The target is an HNH domain-containing protein: MSGTCELCGRERELTFHHLIPRTTHRNKWFKKNFTRDELNRGLDLCRDCHSAIHTFIPNEKHLGRDFNTREKLLEHPELARFVEWVAHRGGKQRYRMRGGAPRR

The starting binder is a nanobody, numbered sequentially along its chain: EVQLVESGGGLVQPGRSLTLSCAASGFTVSDGIMGWYRQAPGKQRELVAAIIDEFIFYADSVKGRFTISRDNAKNSIYLQMNSLRPEDTALYYCAATEYRGNDAKIYWGQGTQVTVSS

Predicted starting complex, target first:
């Protein structure tokens, strides 16, 4: 399914990200604090943005507890930098490399 | 089943270099999202470097000193660590992310210790 990525705004193939990861839905705290509908909310994201969320926030309980809205996700400093960078992906390769690269 | 085996850690003096390796089985490195994380005593596990599709990321604290790379033929990723500092001392983990539908599952290696001390 193609469309507009809800984080970076690029037109890409989209995947669905549960704002509260499904692995947490059986957890008592999440069941107590969220309805079924709230647990099922999510964003349609390109693969890059979806992967970045889990890369920068690998602890799924932390992700579901502290980053459970689009706005909270964009408050994460490294995720926000990634989202801004990929949104300007039409640029040169040096926007992709921030260190350790052969040049830059 | 996915298995990740790290190697290459050790005790080194400041300013020296080490290369970490992560050999994967049950997971194809060219198809996946992989990265290096580290955990120092008393601290949370933190991202060091990652390959996300065609993008490469480094933490600001390692930028310019560390290089992540992938060797598809050996189904492995590497972390070249140059100009090591005492604050790089940590247990280093390789991680791979696999999607099953909309769910992500993260696989972790056992970790390899890097100690930087004079």
């Amino acid at each position: 399914m193609s469309g507009t990525c809800e984080l970076c705004g690029r037109e890409r193939e989209l995947t669905f990200h549960h704002l509260i990861p499904r692995t947490t839905h059986r957890n008592k705290w999440f069941k107590k604090n969220f309805t079924r509908d709230e647990l099922n909310r999510g964003l349609d994201l390109c693969r890059d943005c979806h992967s970045a969320i889990h890369t920068f926030i690998p602890n799924e309980k932390h992700l579901g507890r502290d980053f459970n809205t689009r706005e909270k996700l964009l408050e994460h400093p490294e995720l926000a930098r990634f989202v801004e960078w990929v949104a300007h992906r039409g640029g040169k390769q040096r926007y992709r490399m921030r260190g350790g690269a052969p040049r830059r | 089943e996915v298995q990740l085996v790290e190697s290459g850690g050790g005790l080194v003096q400041p300013g020296r270099s080490l290369t970490l390796s992560c050999a994967a089985s049950g997971f194809t490195v060219s198809d996946g999202i992989m990265g290096w994380y580290r955990q120092a005593p008393g601290k949370q596990r933190e991202l060091v470097a990652a390959i996300i599709d065609e993008f490469i990321f480094y933490a600001d604290s390692v930028k310019g000193r560390f290089t992540i790379s992938r060797d598809n033929a050996k189904n492995s990723i590497y972390l070249q660590m140059n100009s090591l500092r005492p604050e790089d001392t940590a247990l280093y983990y390789c991680a791979a992310t696999e999607y099953r539908g909309n769910d992500a599952k993260i696989y972790w290696g056992q970790g390899t210790q890097v100690t930087v001390s004079s």

All structures and effects on binding described here came from a predictive model, not from laboratory measurement.

The first mutant changed the binder's Phe57 to Tyr and Tyr58 to Asp, both in CDR2. Phe57 had rested against target Phe56, while Tyr58 had no steady partner. Predicted binding was about level with the parent, meaning the best design so far. The pose shifted and Tyr57 also reached target Glu78, apparently to little benefit. The parent was kept, as it was whenever a mutant failed to improve on it.

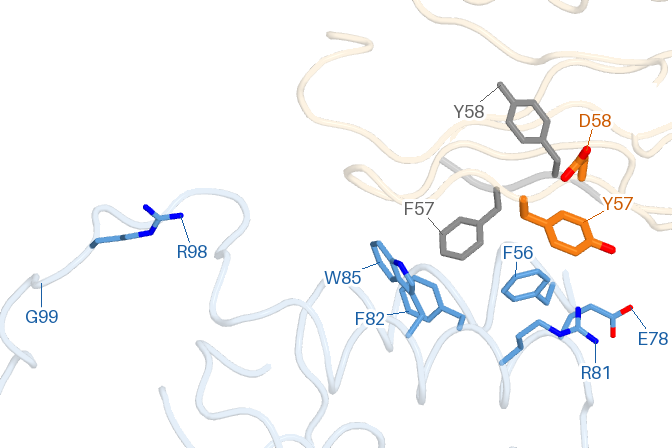
Phe57 to Tyr and Tyr58 to Asp near target Phe56 and Glu78, with old side chains gray, new ones orange and target residues blue. In every panel, a dashed line is a polar contact in that particular model; the text follows the consensus of the predictions, so the two can differ.

Next came Ala50 to His in CDR2, where the alanine only grazed target Thr55. The modelled effect was to weaken binding greatly. No reliable pose emerged, so contacts cannot explain the loss, though the ring may have lacked room.

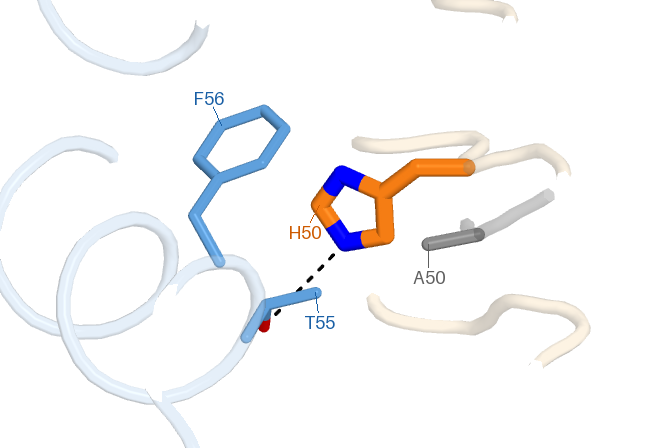
Ala50 to His beside target Thr55 and Phe56.

Phe57 to Tyr was then paired with Ile106 to Val in CDR3. The old residues lay against target Phe56 and Pro58, respectively. Computed binding afterward was about the same. Tyr57 again added target Glu78, and valine still reached Pro58, suggesting that isoleucine's extra carbon was dispensable.

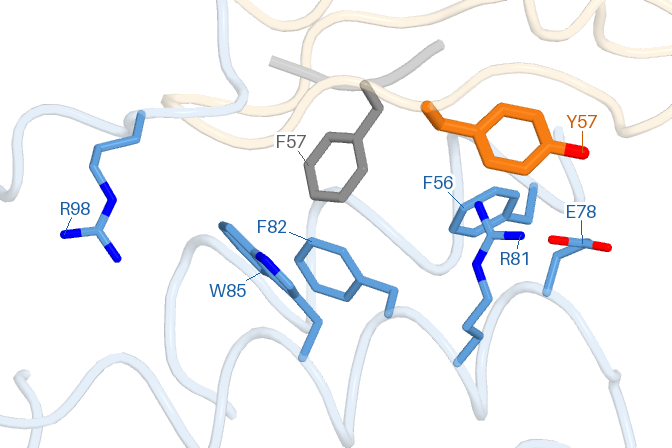
Phe57 to Tyr near target Phe56, Glu78 and Arg81.

Another mutant combined Ile56 to Phe with Phe57 to Tyr in CDR2. Of the old pair, only Phe57 steadily touched the target, at its Phe56. These changes left predicted binding essentially as it was. The binder's new Phe56 found no lasting partner, and Tyr57's contact with target Glu78 again seemed to add little.

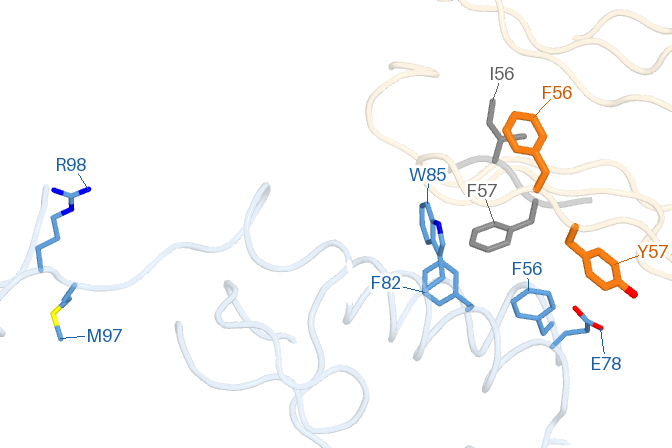
Ile56 to Phe and Phe57 to Tyr near target Phe56 and Glu78.

In CDR3, Glu98 to Asp accompanied Tyr99 to Thr. Glu98 had no steady contact, whereas Tyr99 lay against target Arg47, His50 and Ser51 and hydrogen-bonded to the Ser51 backbone. What followed was a predicted gain in binding, and this mutant became the parent. Thr99 touched His50 and hydrogen-bonded to Ser51, and binder Asp103 gained a hydrogen bond to target His18. A smaller polar residue may have seated the loop better, although an indirect contribution from Asp98, which made no steady contact, cannot be excluded.

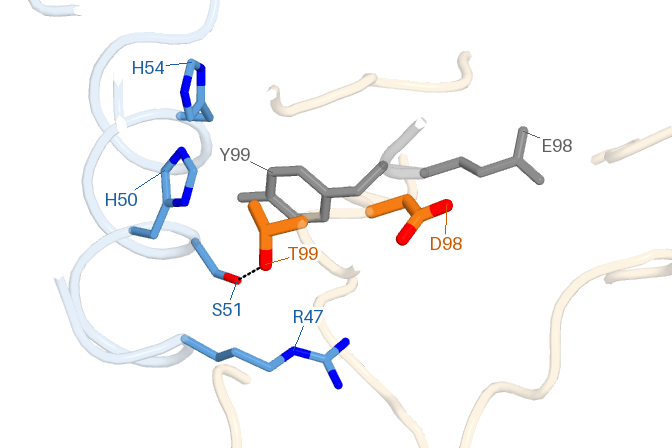
Glu98 to Asp and Tyr99 to Thr near target Arg47, His50 and Ser51.

Ile52 to Phe altered a CDR2 residue that touched target Ala52, Thr55, Phe56 and Phe82. The prediction was a large improvement over the parent, and the change was carried forward. Phe52 settled against target Asp48, Phe82 and Trp85. Binder Asp53 traded its closeness to the like-charged Asp48 for a salt bridge with target Arg89, and binder Ile33 picked up Ala52 and Phe82. Aromatic packing and better charge pairing probably both helped.

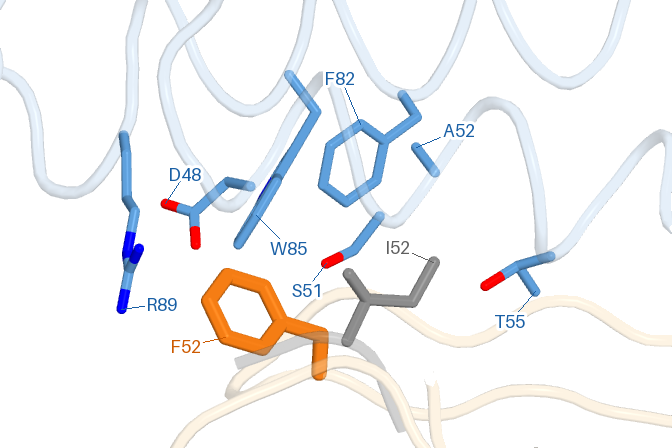
Ile52 to Phe among target Asp48, Phe82, Trp85 and Arg89.

Phe57 to Lys replaced the CDR2 ring lying against target Phe56 and Glu78. Its computed effect was to weaken binding. Lysine reached both residues but formed no salt bridge, and binder Leu47 lost contact with target Thr55. A flexible, charged chain probably covered the target's Phe56 less well.

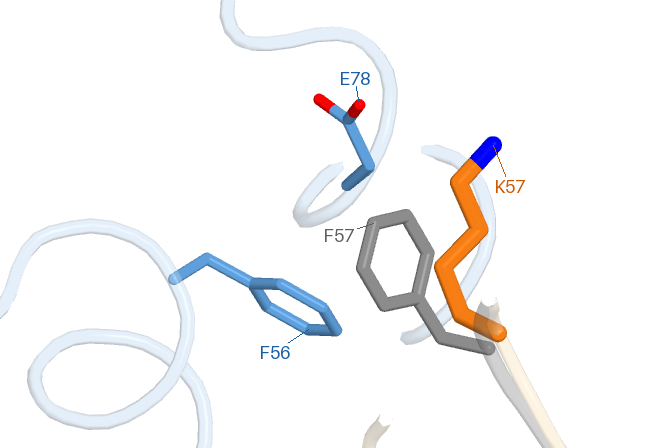
Phe57 to Lys beside target Phe56 and Glu78.

In CDR1, Ile33 to Arg changed a side chain nestled among target Ser51, Ala52, Thr55 and Phe82. Predicted binding afterward was far weaker. Arg33 formed a salt bridge with target Asp48 but approached the like-charged Arg47. The pose shifted, separating binder Phe52 from target Trp85 and breaking the bridge from binder Asp53 to target Arg89. One new charge pair apparently could not repay that disruption.

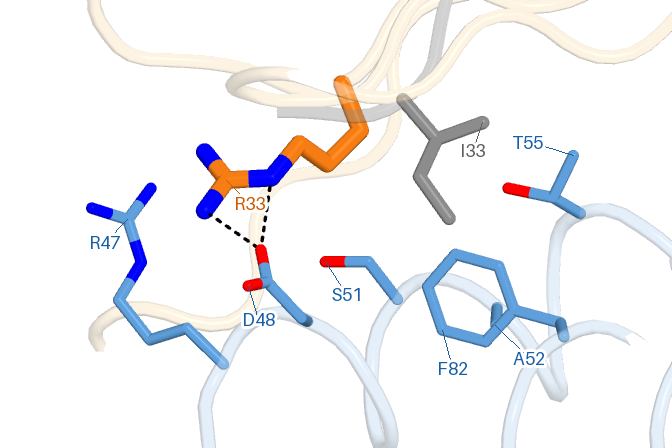
Ile33 to Arg near target Arg47, Asp48 and Ser51.

Ile33 to Phe put a ring where isoleucine met the same target residues. This change in the binder left modelled binding about as it was. Phe33 retained those contacts and added target Phe56, while binder Leu47 lost target Thr55. The site seemed to accept extra nonpolar bulk without rewarding it.

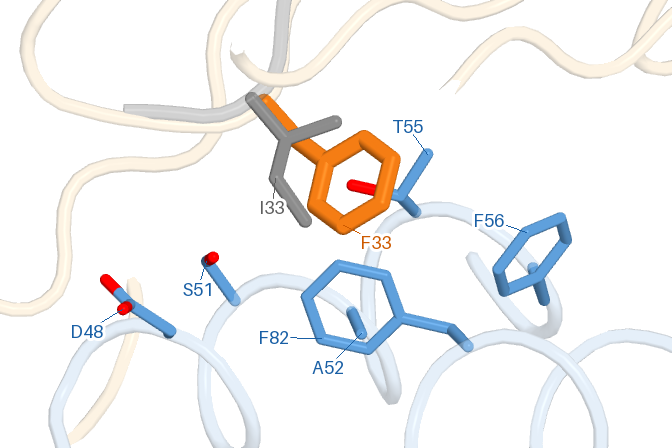
Ile33 to Phe among target Ala52, Thr55, Phe56 and Phe82.

Ile33 to His again replaced the isoleucine between target Ser51, Ala52, Thr55 and Phe82. The predicted consequence was impaired binding. Histidine kept most of the packing and hydrogen-bonded to Thr55. Since phenylalanine had fitted, the cost of burying a polar ring is a likelier explanation than size.

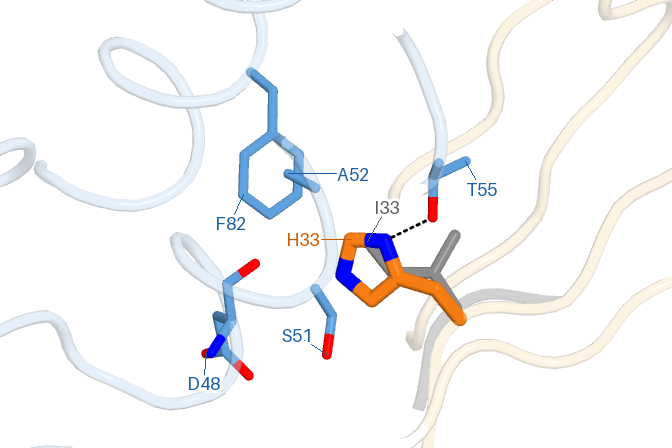
Ile33 to His among target Ser51, Ala52, Thr55 and Phe82.

Arg100 to Glu reversed a CDR3 charge that lay against target Arg47. Binding was predicted to be roughly unchanged from the parent. Glu100 only brushed Arg47, and binder Thr99 lost contact with target His50. With no salt bridge formed, the opposite charge apparently offered little.

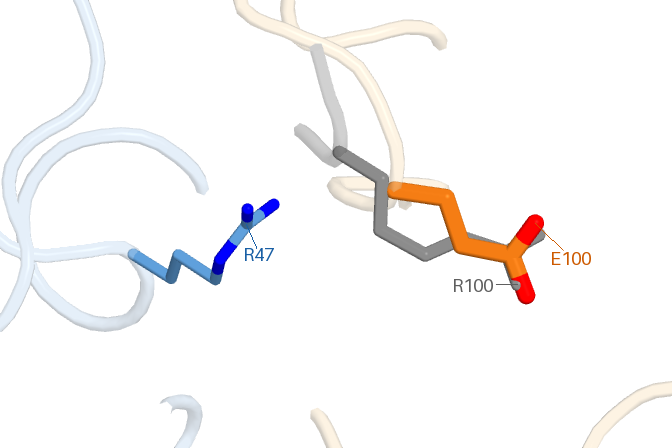
Arg100 to Glu beside target Arg47.

Phe55 to Tyr in CDR2 came with Asp103 to Thr in CDR3. Phe55 had touched target Phe56, Arg81, Phe82 and Trp85, while Asp103 had a hydrogen bond to target His18 and a salt bridge to Arg22. The pair did little to computed binding. Tyr55 kept only Phe82 and Trp85, and Thr103 had no steady partner. The lost contacts may have been minor, though offsetting effects remain possible.

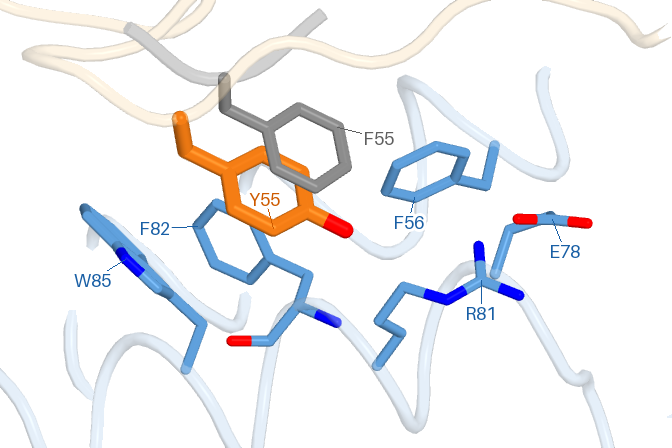
Phe55 to Tyr near target Phe56, Arg81, Phe82 and Trp85.

Thr97 to His enlarged a CDR3 residue touching target Ser51 and His54. Modelled binding afterward was much the same. His97 added a hydrogen bond to target Thr55, but binder Asp103 lost its bridge to target Arg22 and binder Ile106 left target Pro58. Gains and losses along the loop plausibly cancelled.

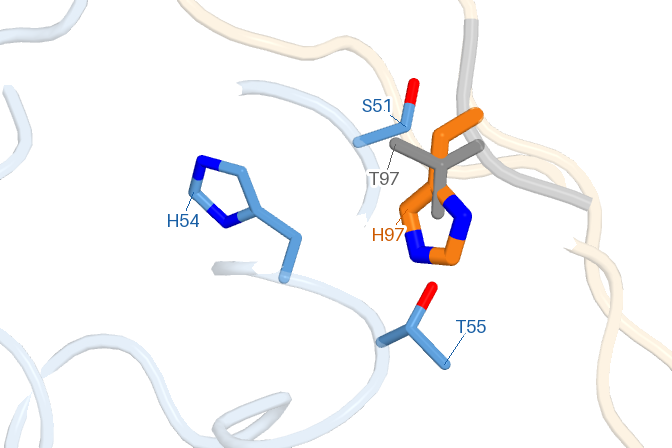
Thr97 to His near target Ser51, His54 and Thr55.

Ala50 to Tyr and Phe52 to Trp enlarged two CDR2 residues, the first grazing target Thr55 and the second resting on Asp48, Phe82 and Trp85. Together they greatly weakened predicted binding. Tyr50 reached target Thr55, Phe56 and Phe82, and Trp52 added target Val86 and a hydrogen bond to Asp48, but binder Phe55 lost target Phe56. Crowding may have outweighed the new contacts, though neither change can be blamed alone.

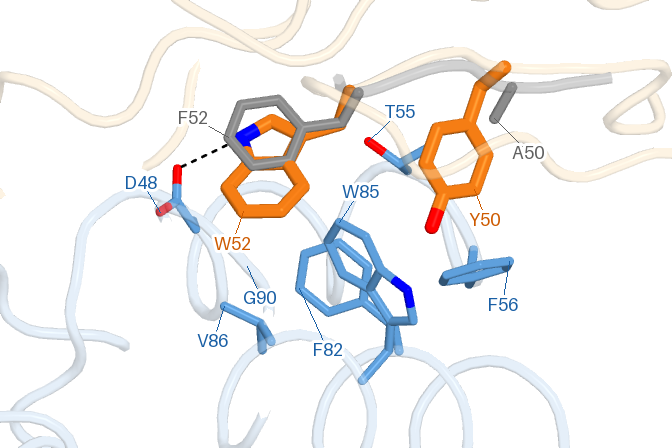
Ala50 to Tyr and Phe52 to Trp among target Asp48, Thr55, Phe82 and Trp85.

Ala50 to Arg lengthened the small side chain that skimmed target Thr55. What followed was a severe loss of computed binding. Arg50 touched target Phe56 and formed a salt bridge with Glu78, but the pose shifted, and the binder's framework Tyr37 lost its hold on target Thr55 and Pro58. As with histidine and tyrosine, position 50 probably had too little room.

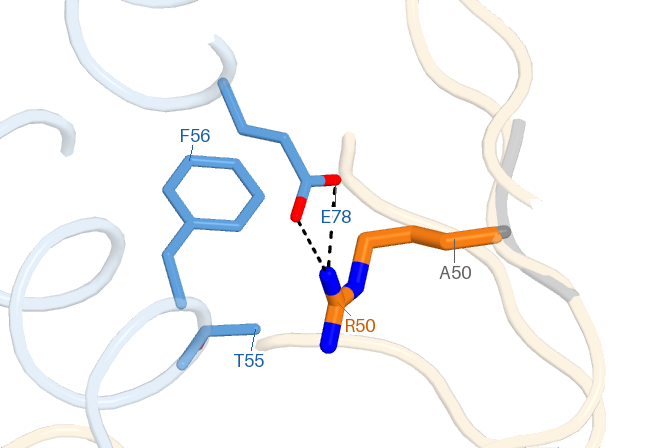
Ala50 to Arg near target Thr55, Phe56 and Glu78, with the old binder laid onto the new pose.

Phe57 to Leu removed the CDR2 ring touching target Phe56 and Glu78. The prediction put binding about level with the parent. Leucine kept both contacts and added target Arg81. Binder Leu47 lost target Thr55, just as with Lys57, so that loss alone seems not to explain lysine's result. Hydrophobic character at position 57 probably mattered more than aromaticity.

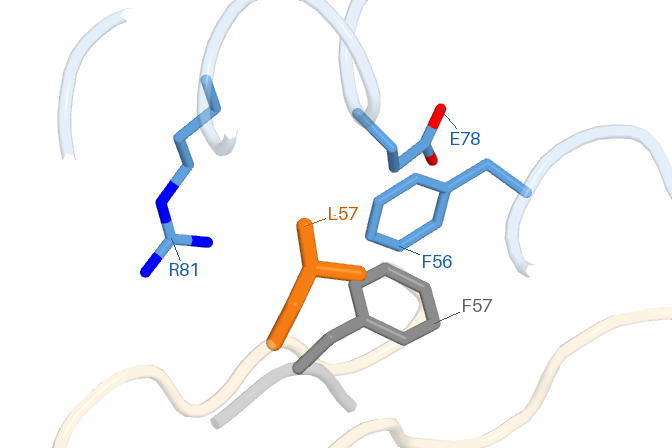
Phe57 to Leu near target Phe56, Glu78 and Arg81.

Gly32 to Tyr added a side chain at a CDR1 position with no steady target contact. Its modelled effect was to strengthen binding, and this mutant became the parent. Tyr32 lay against target Arg47 and hydrogen-bonded to it, while binder Asp53 gained contact with target Trp85. Tyrosine likely suited the arginine by offering both a flat ring and a polar hydroxyl.

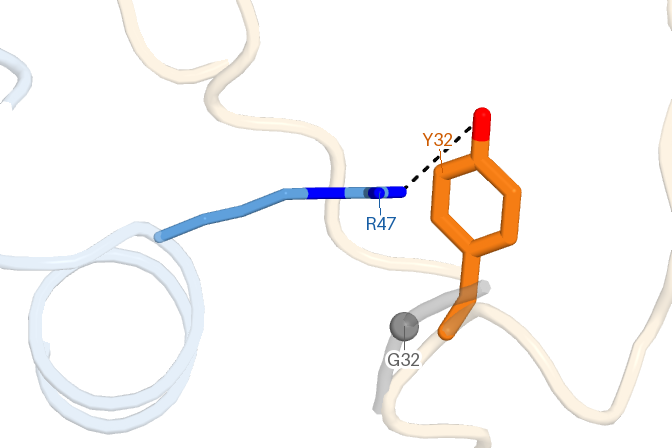
Gly32 to Tyr beside target Arg47.

Arg100 to Leu changed a CDR3 residue that had no lasting target contact in this parent. Predicted binding afterward was about the same. Leucine found no partner either, which, together with the glutamate result, suggested a position of little influence.

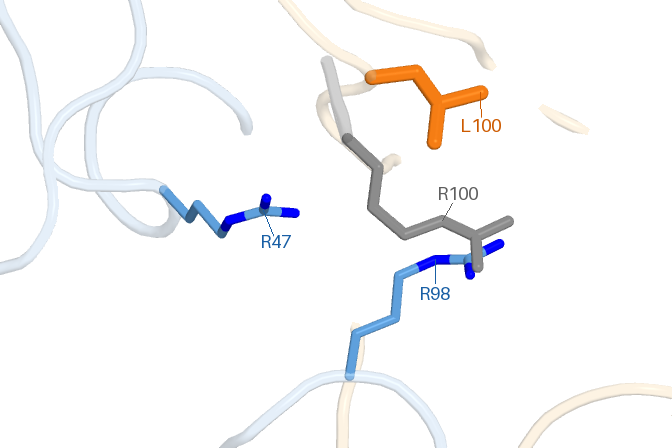
Arg100 to Leu with target Arg47 and Arg98.

Ile33 to Pro in CDR1 was combined with Thr99 to Trp in CDR3. Ile33 had touched target Ser51, Ala52, Thr55 and Phe82, while Thr99 met target His50 and hydrogen-bonded to Ser51 and the Arg47 backbone. The changes sharply weakened computed binding. In a shifted pose, Pro33 kept only Ser51, Trp99 lay against target Thr15, Arg47 and Met97, and binder Tyr32 and Phe52 lost some of their earlier contacts. Reduced packing at 33, excess bulk at 99, or both could have been responsible.

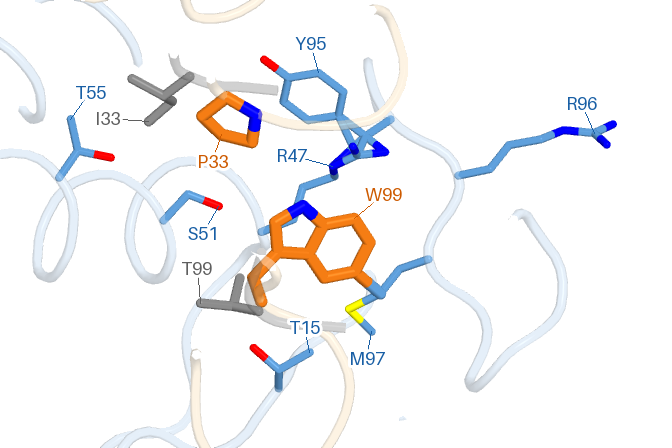
Ile33 to Pro and Thr99 to Trp near target Thr15, Arg47, Ser51 and Met97.

The best design carried Gly32 to Tyr, Ile52 to Phe, Glu98 to Asp and Tyr99 to Thr. Its interface was modelled with confidence, and it was predicted to bind far better than the start.

Its sequence is: EVQLVESGGGLVQPGRSLTLSCAASGFTVSDYIMGWYRQAPGKQRELVAAIFDEFIFYADSVKGRFTISRDNAKNSIYLQMNSLRPEDTALYYCAATDTRGNDAKIYWGQGTQVTVSS

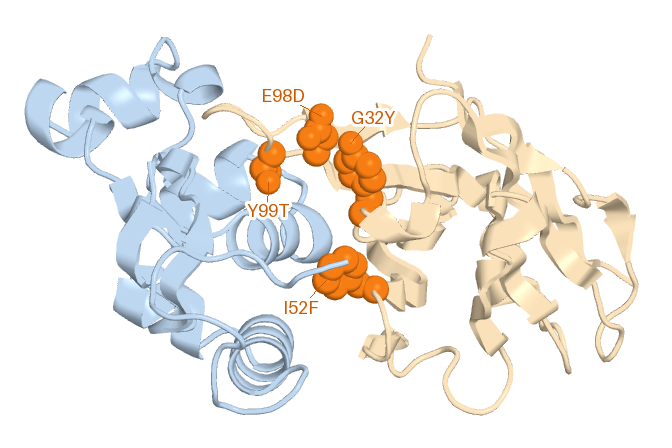
The final complex, with the target pale blue, the binder pale orange and side chains that differ from the start as orange spheres.

The predictions favor a binder that covers the target's Phe56, Phe82 and Trp85 with well-fitted hydrophobic side chains. On the binder, that means Phe at 52, Ile or Phe at 33, an aromatic ring at 55, and Phe, Tyr or Leu at 57. Around this core, they favor binder Tyr32 against target Arg47, binder Asp53 paired with target Arg89, and a small hydrogen-bonding Thr99, introduced together with Asp98, against target Ser51. The binder's framework Tyr37 and Leu47 also meet target Thr55, though neither was varied, while positions 100, 103 and 106 tolerated the substitutions tried.

The predictions argue for keeping binder Ala50 small and avoiding Arg or His at 33 and Lys at 57. They also disfavor Tyr50 with Trp52, and Pro33 with Trp99. In these models, a new salt bridge or hydrogen bond was a poor trade for disturbing the hydrophobic core.